# Mutations in a nanobody directed at a BLUF domain-containing protein

The target was a BLUF domain-containing protein from Sphingobacteriaceae.

Target sequence: MYNIIYISTSSQFFDDYTLASILEASRENNKQVNVTGILLYADGTFLQVLEGEKEDVEYIFNKIICDFRHSNIIELVKGPVKNRIFVEWAMGFASANADVLQEFEGYVNPAELRFISDESHTAAMILLQSFVQNNRMN

Starting nanobody, numbered sequentially along the chain: QVQLQESGGGLVQPGGSLRLSCAASGSIEDIQLLGWYRQPPGKQREWVATIFRNGYPLYADSVKGRFAISRDNAKNTVYLQMNDLKPEDTAVYYCNAATNDEESWGQGTQVTVSS

Modelled complex:
Amino acid sequence: MYNIIYISTSSQFFDDYTLASILEASRENNKQVNVTGILLYADGTFLQVLEGEKEDVEYIFNKIICDFRHSNIIELVKGPVKNRIFVEWAMGFASANADVLQEFEGYVNPAELRFISDESHTAAMILLQSFVQNNRMN
Amino acid sequence: QVQLQESGGGLVQPGGSLRLSCAASGSIEDIQLLGWYRQPPGKQREWVATIFRNGYPLYADSVKGRFAISRDNAKNTVYLQMNDLKPEDTAVYYCNAATNDEESWGQGTQVTVSS
């Protein structure tokens, strides 16, 4: 297994409807190449964990670099990992409509992120939890 | 397995400066994150700063502009330069390292900011 974790700046404000649309499209695309992980959005910032075989993760990341919906992409973590943390690709963002959003496949309430995996001591989980806390998404 | 040893803590007056060091040993080539946390008296441990392998730093809002994290890859050491220290910065400071699979902590070093 291999991961890439990056942070980036959104090109515009994204409301809940647009974020849900990104969730649905991205889950289908990443499923087709067996790439899992999570995309977090808070106040104009994206943080994403990608997991899978190295070639598949790098293929998806190269497409992400060219995506006009964000800029200022900074790769934070890159390398081999023993096991996947995420069963499927998911997306998390704070919303007043979180109860309704829970019905969407792949939505993760950021406040519940630590319950996704027993491996709370990995770089990915540490970074994800720090992002949630620093952006007050819980 | 990564081993971490902090140094550089002490007593300092408000407005003063300290530089913390954390030496890493063991499986250091696997480290993805190096950083600092602190535990103020009677409070929970809180994140302070992180530095990634590429040198990119992140800071908690409470220390931004006053603290600077850096690393020396030749010495396998991470530093926290703490300037304009306030009584609120009094805490035990812990060095932290995380690989993709494991997390390691130092023993902590006491920083006390008092008149």
């Amino acid at each position: 297994m291999y991961n890439i974790i990056y942070i980036s700046t959104s090109s515009q404000f994204f409301d809940d409807y647009t974020l849900a649309s990104i969730l649905e499209a991205s889950r289908e695309n990443n499923k087709q190449v067996n790439v899992t992980g999570i995309l977090l959005y808070a106040d104009g910032t994206f943080l994403q964990v990608l997991e899978g075989e190295k070639e598949d993760v790098e293929y998806i990341f190269n497409k992400i670099i060219c995506d006009f919906r964000h800029s200022n992409i900074i790769e934070l973590v890159k390398g081999p990992v023993k096991n996947r943390i995420f069963v499927e690709w998911a997306m998390g963002f704070a919303s007043a409509n979180a109860d309704v959003l829970q019905e969407f496949e792949g939505y993760v309430n950021p406040a519940e992120l630590r319950f996704i995996s027993d491996e709370s001591h990995t770089a990915a989980m540490i970074l994800l939890q720090s992002f949630v806390q620093n952006n007050r998404m819980n | 397995q990564v081993q971490l040893q902090e140094s550089g803590g002490g007593l300092v007056q408000p407005g003063g400066s300290l530089r913390l060091s954390c030496a890493a040993s063991g499986s250091i080539e696997d480290i993805q994150l190096l950083g600092w946390y602190r535990q103020p008296p009677g409070k929970q441990r809180e994140w302070v700063a992180t530095i990634f392998r590429n040198g990119y730093p992140l800071y908690a809002d409470s220390v931004k502009g006053r603290f600077a994290i850096s690393r020396d890859n030749a010495k396998n050491t991470v530093y926290l330069q703490m300037n304009d220290l306030k009584p609120e910065d009094t805490a035990v400071y812990y060095c932290n390292a995380a690989t993709n699979d494991e997390e390691s902590w130092g023993q902590g070093t006491q920083v006390t900011v008092s008149s």

Nothing was measured in the laboratory: all structures were predicted, and each effect was judged from a computed interface score.

## 1. Glu102Asp

Glu102, in the nanobody's CDR3, only grazed target His121. Shortening it to aspartate was predicted to be neutral, and the starting design remained the reference. Asp102 brushed target Ser120, His121 and Thr122, so both acids probably lay too far out to contribute much.

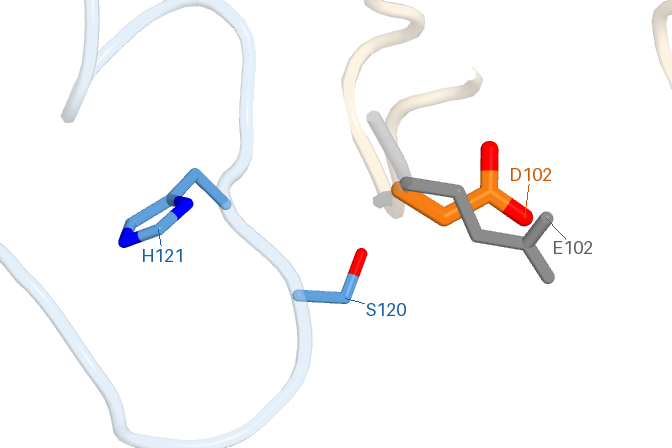
Glu102Asp is shown near target Ser120 and His121, with the old side chain gray, the new one orange and target residues blue. Here and below, any dashes link polar atoms that lie close in one sampled model; the discussion ignores those that don't recur across predictions.

## 2. Gln32Tyr

Gln32 in CDR1 rested against target Val77 and Ala123 and hydrogen-bonded to the backbone of Lys78. The tyrosine variant was inferior by the score and was set aside. Tyr32 kept the Val77 and Lys78 interactions but lost Ala123, and new contacts from nanobody Glu103 to target Ser120 and His121 did not compensate. The rigid ring may have fitted less well than the flexible glutamine.

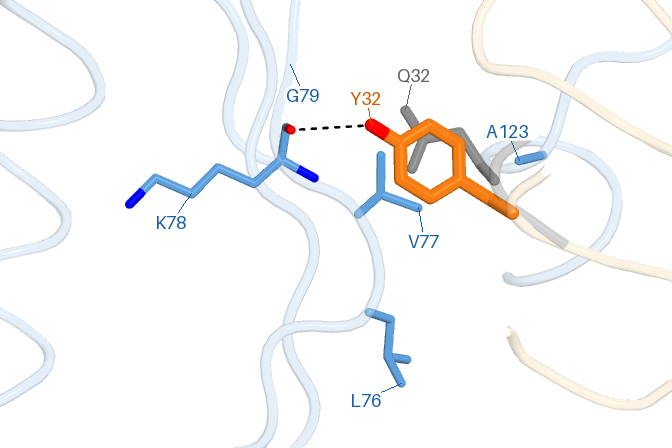
Gln32Tyr is shown with target Val77, Lys78 and Ala123.

## 3. Phe52Trp

Phe52 in CDR2 lay on a hydrophobic patch formed by target strand residues Leu76 and Val77 and helix residue Leu127. Tryptophan was predicted to be strongly deleterious. The variant could not be placed reliably on the target, possibly because the indole was too large for the space between strand and helix.

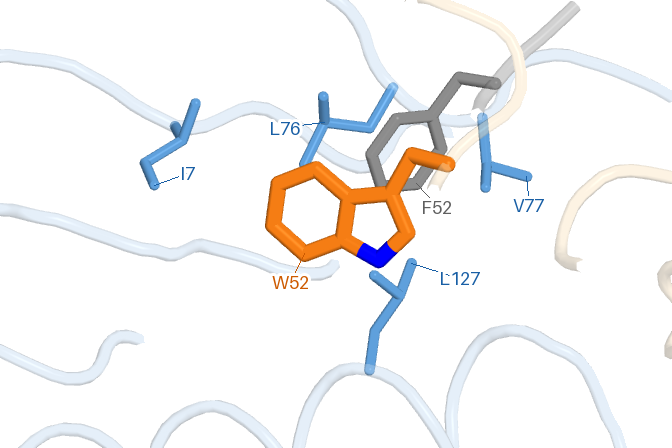
Phe52Trp appears among target Ile7, Leu76, Val77 and Leu127.

## 4. Asn54His

Asn54 in CDR2 formed a hydrogen bond to the backbone of target Glu75. With histidine there, the design was far inferior by the score, and its binding mode was uncertain. An imidazole can also form hydrogen bonds, but its bulk and geometry may not have suited this strand.

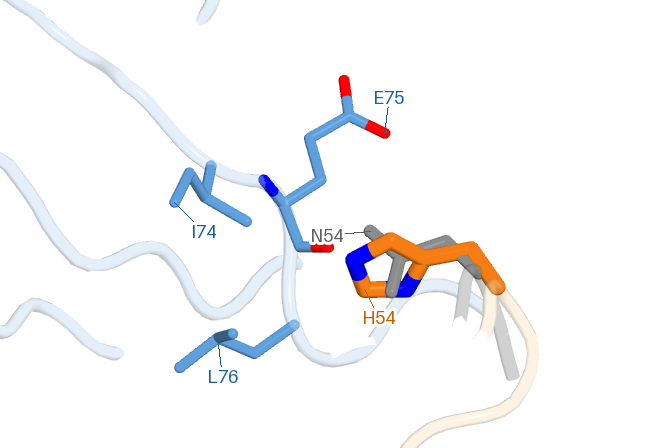
Asn54His is drawn beside target Ile74, Glu75 and Leu76.

## 5. Tyr56Met

Tyr56 in CDR2 covered Ile74 and Leu76 on the same target strand. Methionine proved far inferior by the score, and no dependable complex emerged. Hydrophobicity alone was apparently insufficient, perhaps because a flexible chain is costly to hold in place.

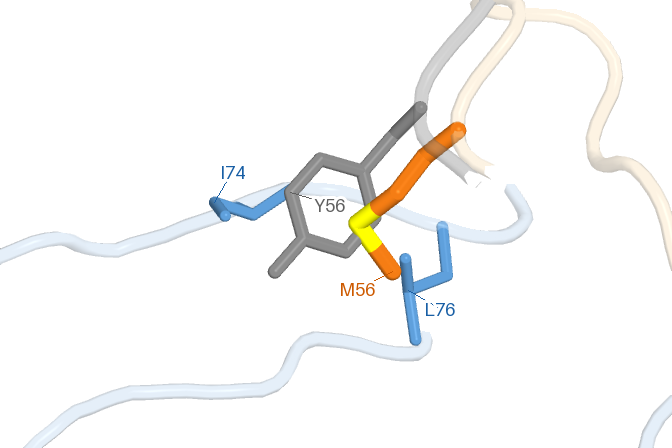
Tyr56Met is shown with target Ile74 and Leu76.

## 6. Ala98Leu

Ala98 in CDR3 sat against Ala123 of the target helix. The mutation to leucine was predicted to be severely deleterious. No trustworthy arrangement was available to inspect, but two alanines allow a close approach, which leucine could have obstructed.

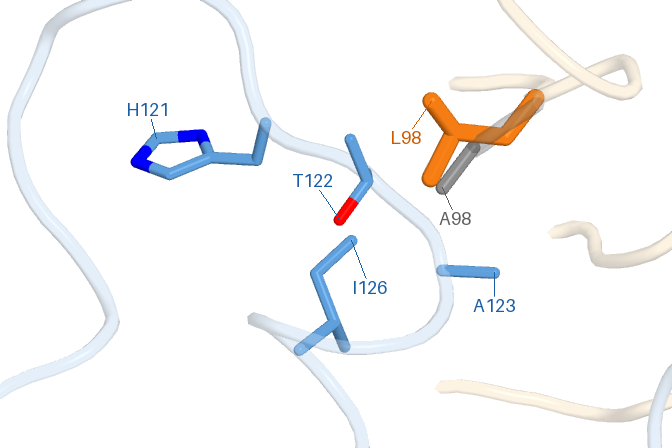
Ala98Leu appears near target His121, Thr122, Ala123 and Ile126.

## 7. Asn54Ser

This step placed serine at nanobody position 54, where asparagine bonded to the target's Glu75 backbone. The result was inferior to the reference by the score. Ser54 lost the bond and only skimmed target Ile74. Together with the histidine result, this suggested a need for both the reach and the shape of the asparagine amide.

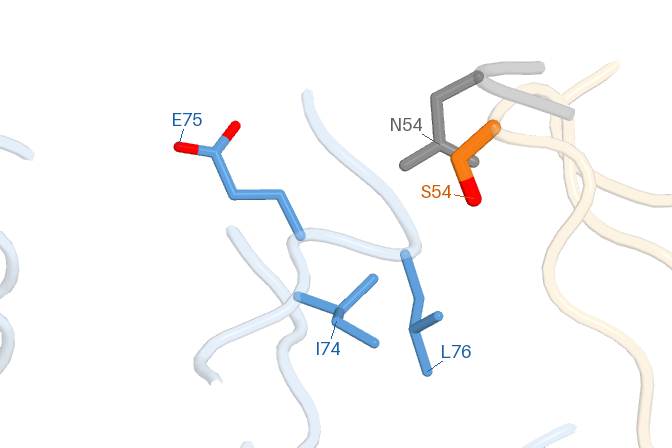
Asn54Ser is shown beside target Ile74, Glu75 and Leu76.

## 8. Tyr56Ala

Alanine removed the ring with which nanobody Tyr56 contacted target Ile74 and Leu76. A strongly deleterious effect was predicted, and the nanobody's placement became unreliable. A lone methyl group probably covered too little of these hydrophobic side chains.

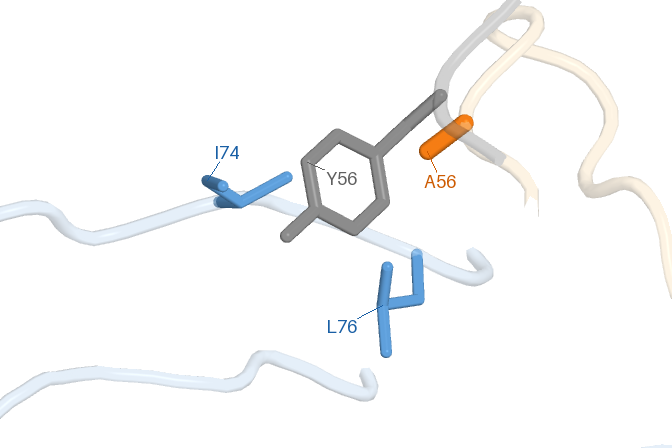
Tyr56Ala is drawn with target Ile74 and Leu76.

## 9. Thr99Asp

Thr99 in CDR3 shared a main-chain hydrogen bond with target Ala123. By the score, aspartate was far inferior, leaving the starting design as the reference. The complex could not be modelled with confidence, and a backbone contact did not by itself explain the sensitivity. The added charge or the loss of β-branching may have altered the loop's shape.

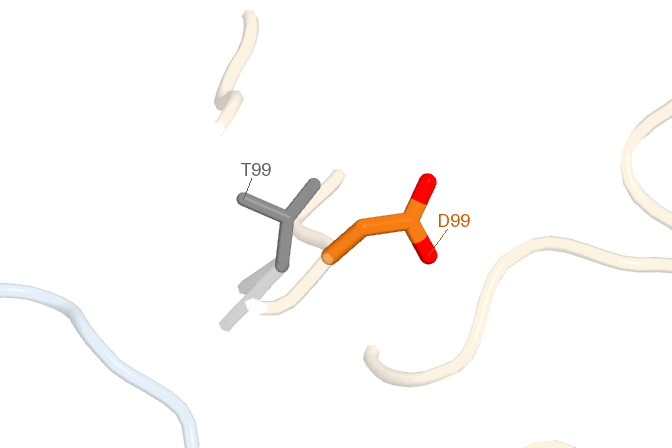
Thr99Asp is shown with no target residue near enough to be drawn.

## 10. Phe52Leu and Asn100Gly

Two nanobody residues changed together. Phe52 had contacted target Leu76, Val77 and Leu127, while Asn100 in CDR3 had hydrogen-bonded to target Asn3 and the Pro80 backbone and leaned on Val81. The pair was predicted to be deleterious and was not kept.

Leu52 reached only Leu76, and Gly100 made just glancing contact with target Val81 and Thr122. Nanobody Gln32 also lost its bond to target Lys78, and Glu103 its contact with Ile126, although nanobody Leu33 and Tyr59 gained contacts with target Leu127 and Asn134, respectively. Both smaller residues gave up interactions, so the decline could not be assigned to either alone.

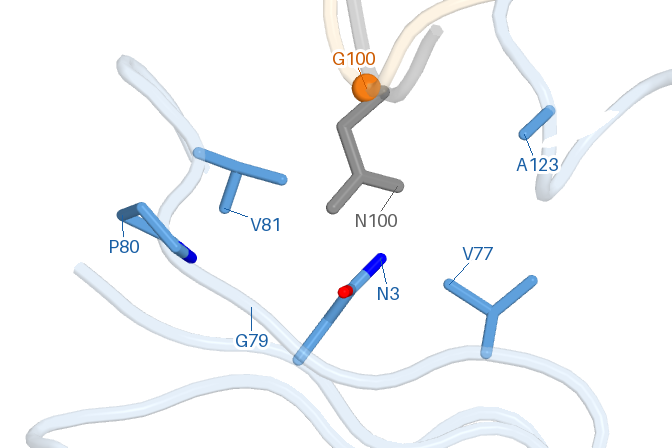
Asn100Gly is shown with target residues including Asn3, Pro80 and Val81.

## 11. Asn100Met

Methionine replaced nanobody Asn100, the partner of target Asn3, Pro80 and Val81. This variant was far inferior by the score and yielded no credible binding mode. Methionine could not reproduce the amide's hydrogen bonds, and its greater length may also have crowded the target loop.

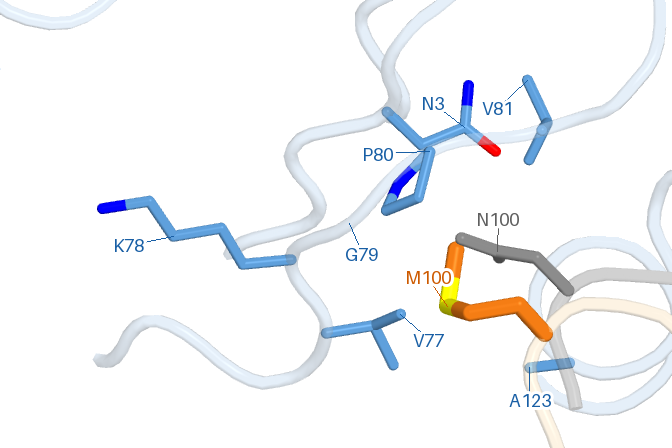
Asn100Met appears near target Asn3, Gly79, Pro80 and Val81.

## 12. Pro57Leu and Glu103Asp

Pro57 in CDR2 had no consistent contact with the target. Glu103 in CDR3 bonded to target His121 through both backbone and side chain, and lay against His121 and Ile126. The double mutation was predicted to be strongly beneficial and became the reference.

Leu57 likewise found no steady partner, and Asp103 preserved the glutamate's interactions. Elsewhere, hydrogen bonds appeared from the nanobody's Tyr59 backbone to target Asn134 and from Asn100 to the target's Gly79 backbone, while nanobody Leu33 lost contact with Ile126. These modest shifts did not readily explain so large a gain. Removing proline may have relaxed CDR2, or the shorter acid may have fitted better, but neither mutation was tested alone.

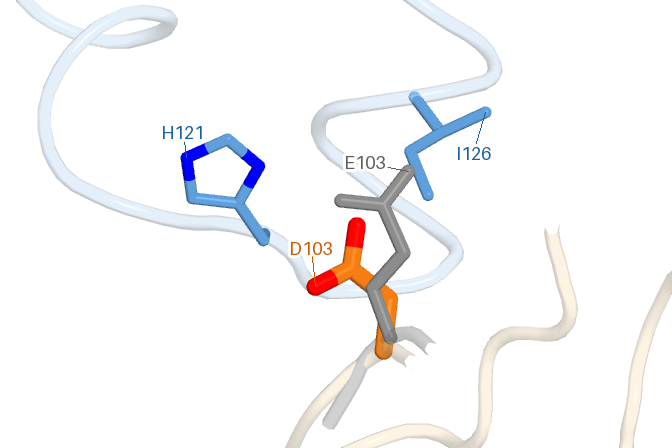
Glu103Asp is drawn with target His121 and Ile126.

## 13. Tyr56Val

In the new reference, nanobody Tyr56 touched target Ile7 as well as Ile74 and Leu76. Valine was superior by the score and was carried forward.

Val56 kept the contacts with Ile74 and Leu76. Nanobody Leu33 reached target Leu127, and in the framework, Tyr37 and the Arg45 backbone bonded to target Ser130 and Gln133, respectively. The two hydrogen bonds gained in step 12 disappeared. Compact, branched valine may have covered the strand better than alanine, with less flexibility than methionine, while letting the framework settle toward the helix. However, those two residues had been tested before Leu57 and Asp103 were present, so the background could also have mattered.

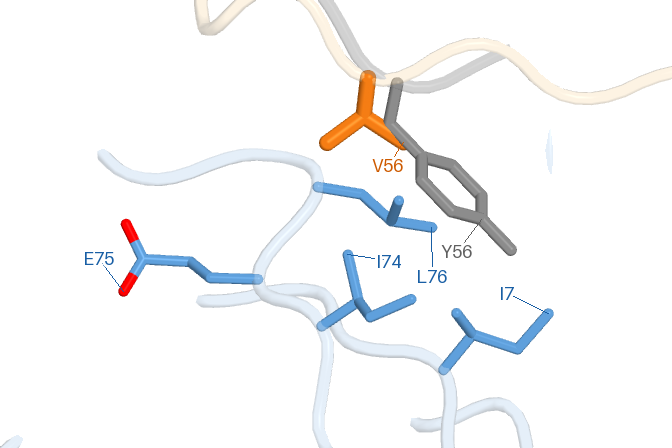
Tyr56Val is shown with target Ile7, Ile74, Glu75 and Leu76.

## 14. Asp103Gly

Nanobody Asp103 now lay against target His121 and shared a main-chain hydrogen bond with it. Removing its side chain was predicted to be beneficial, and this variant became the reference.

Gly103 retained the main-chain bond. Nanobody Asn96 gained a hydrogen bond to His121, and Leu33 and Tyr37 closed onto target Ile126. In exchange, bonds from nanobody Gln32, Trp47 and Asp61 to target Lys78, Gln133 and Asn134, respectively, were lost. Position 103 seemed to contribute mainly through its backbone, with glycine perhaps leaving room for other residues to approach.

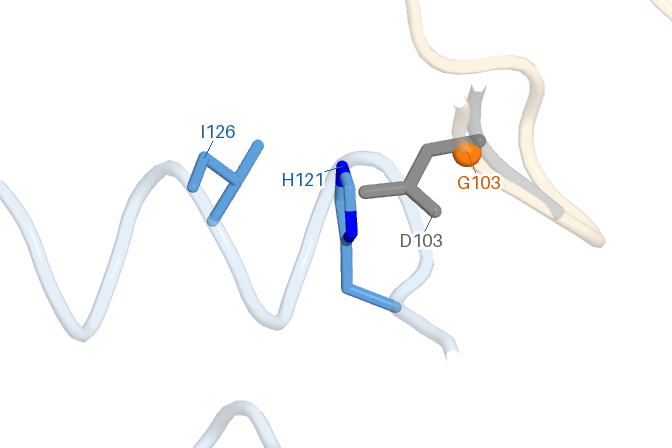
Asp103Gly appears beside target His121 and Ile126.

## 15. Ala98Pro and Thr99Val

Both CDR3 residues engaged target Ala123, Ala98 by packing and Thr99 by a main-chain hydrogen bond. The double mutant was far inferior by the score and was discarded. Its position on the target was uncertain. Proline could have distorted the backbone beside that bond, or the threonine hydroxyl could have supported the loop, but the two effects were not separated.

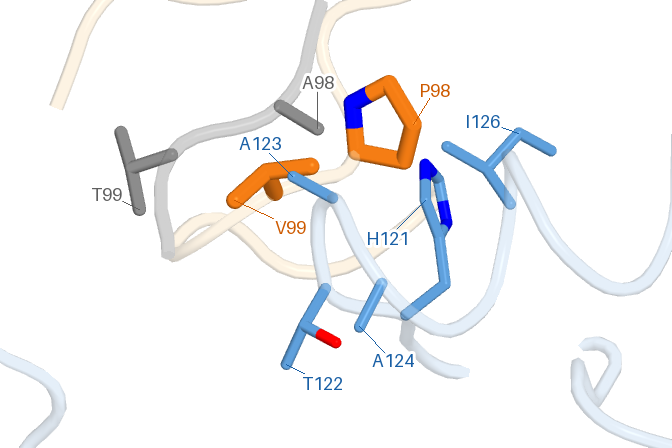
The Ala98Pro, Thr99Val variant is laid onto the earlier design's pose, near target His121, Thr122, Ala123, Ala124 and Ile126.

## The resulting design and the target's preferences

The best design was that of step 14, which carried Tyr56Val, Pro57Leu and Glu103Gly and was far superior to the start by the score.

Final sequence: QVQLQESGGGLVQPGGSLRLSCAASGSIEDIQLLGWYRQPPGKQREWVATIFRNGVLLYADSVKGRFAISRDNAKNTVYLQMNDLKPEDTAVYYCNAATNDEGSWGQGTQVTVSS

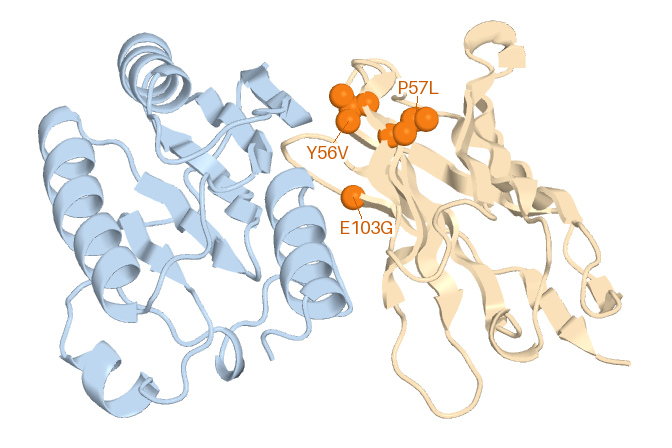
The whole final complex is shown with the target pale blue, the nanobody pale orange and the side chains that differ from the start as orange spheres.

In this confidently predicted complex, CDR2 lay along the target strand from Ile74 to Val77. There the predictions favored phenylalanine at nanobody position 52 to bridge strand and helix, asparagine at 54 to bond to the Glu75 backbone, and a compact, branched hydrophobe at 56, at least in the later background. Leucine at 57 was favored only as part of a pair. The target helix from Ala123 to Asn134 was covered by nanobody Leu33 and the framework aromatics Tyr37, Trp47 and Trp105, none of which was varied.

In CDR3, the predictions favored a small Ala98 and an unchanged Thr99 against target Ala123, an amide at 100 for target Asn3 and Pro80, and glycine at 103 for backbone pairing with target His121. Either acid served at 102. They disfavored added bulk at nanobody positions 32, 52, 54 and 98, serine at 54, alanine or methionine at 56, aspartate at 99 and methionine at 100. Overall, the modelled target preferred closely fitting side chains that left the hydrogen bonds to its backbone at Glu75, Pro80, His121 and Ala123 intact.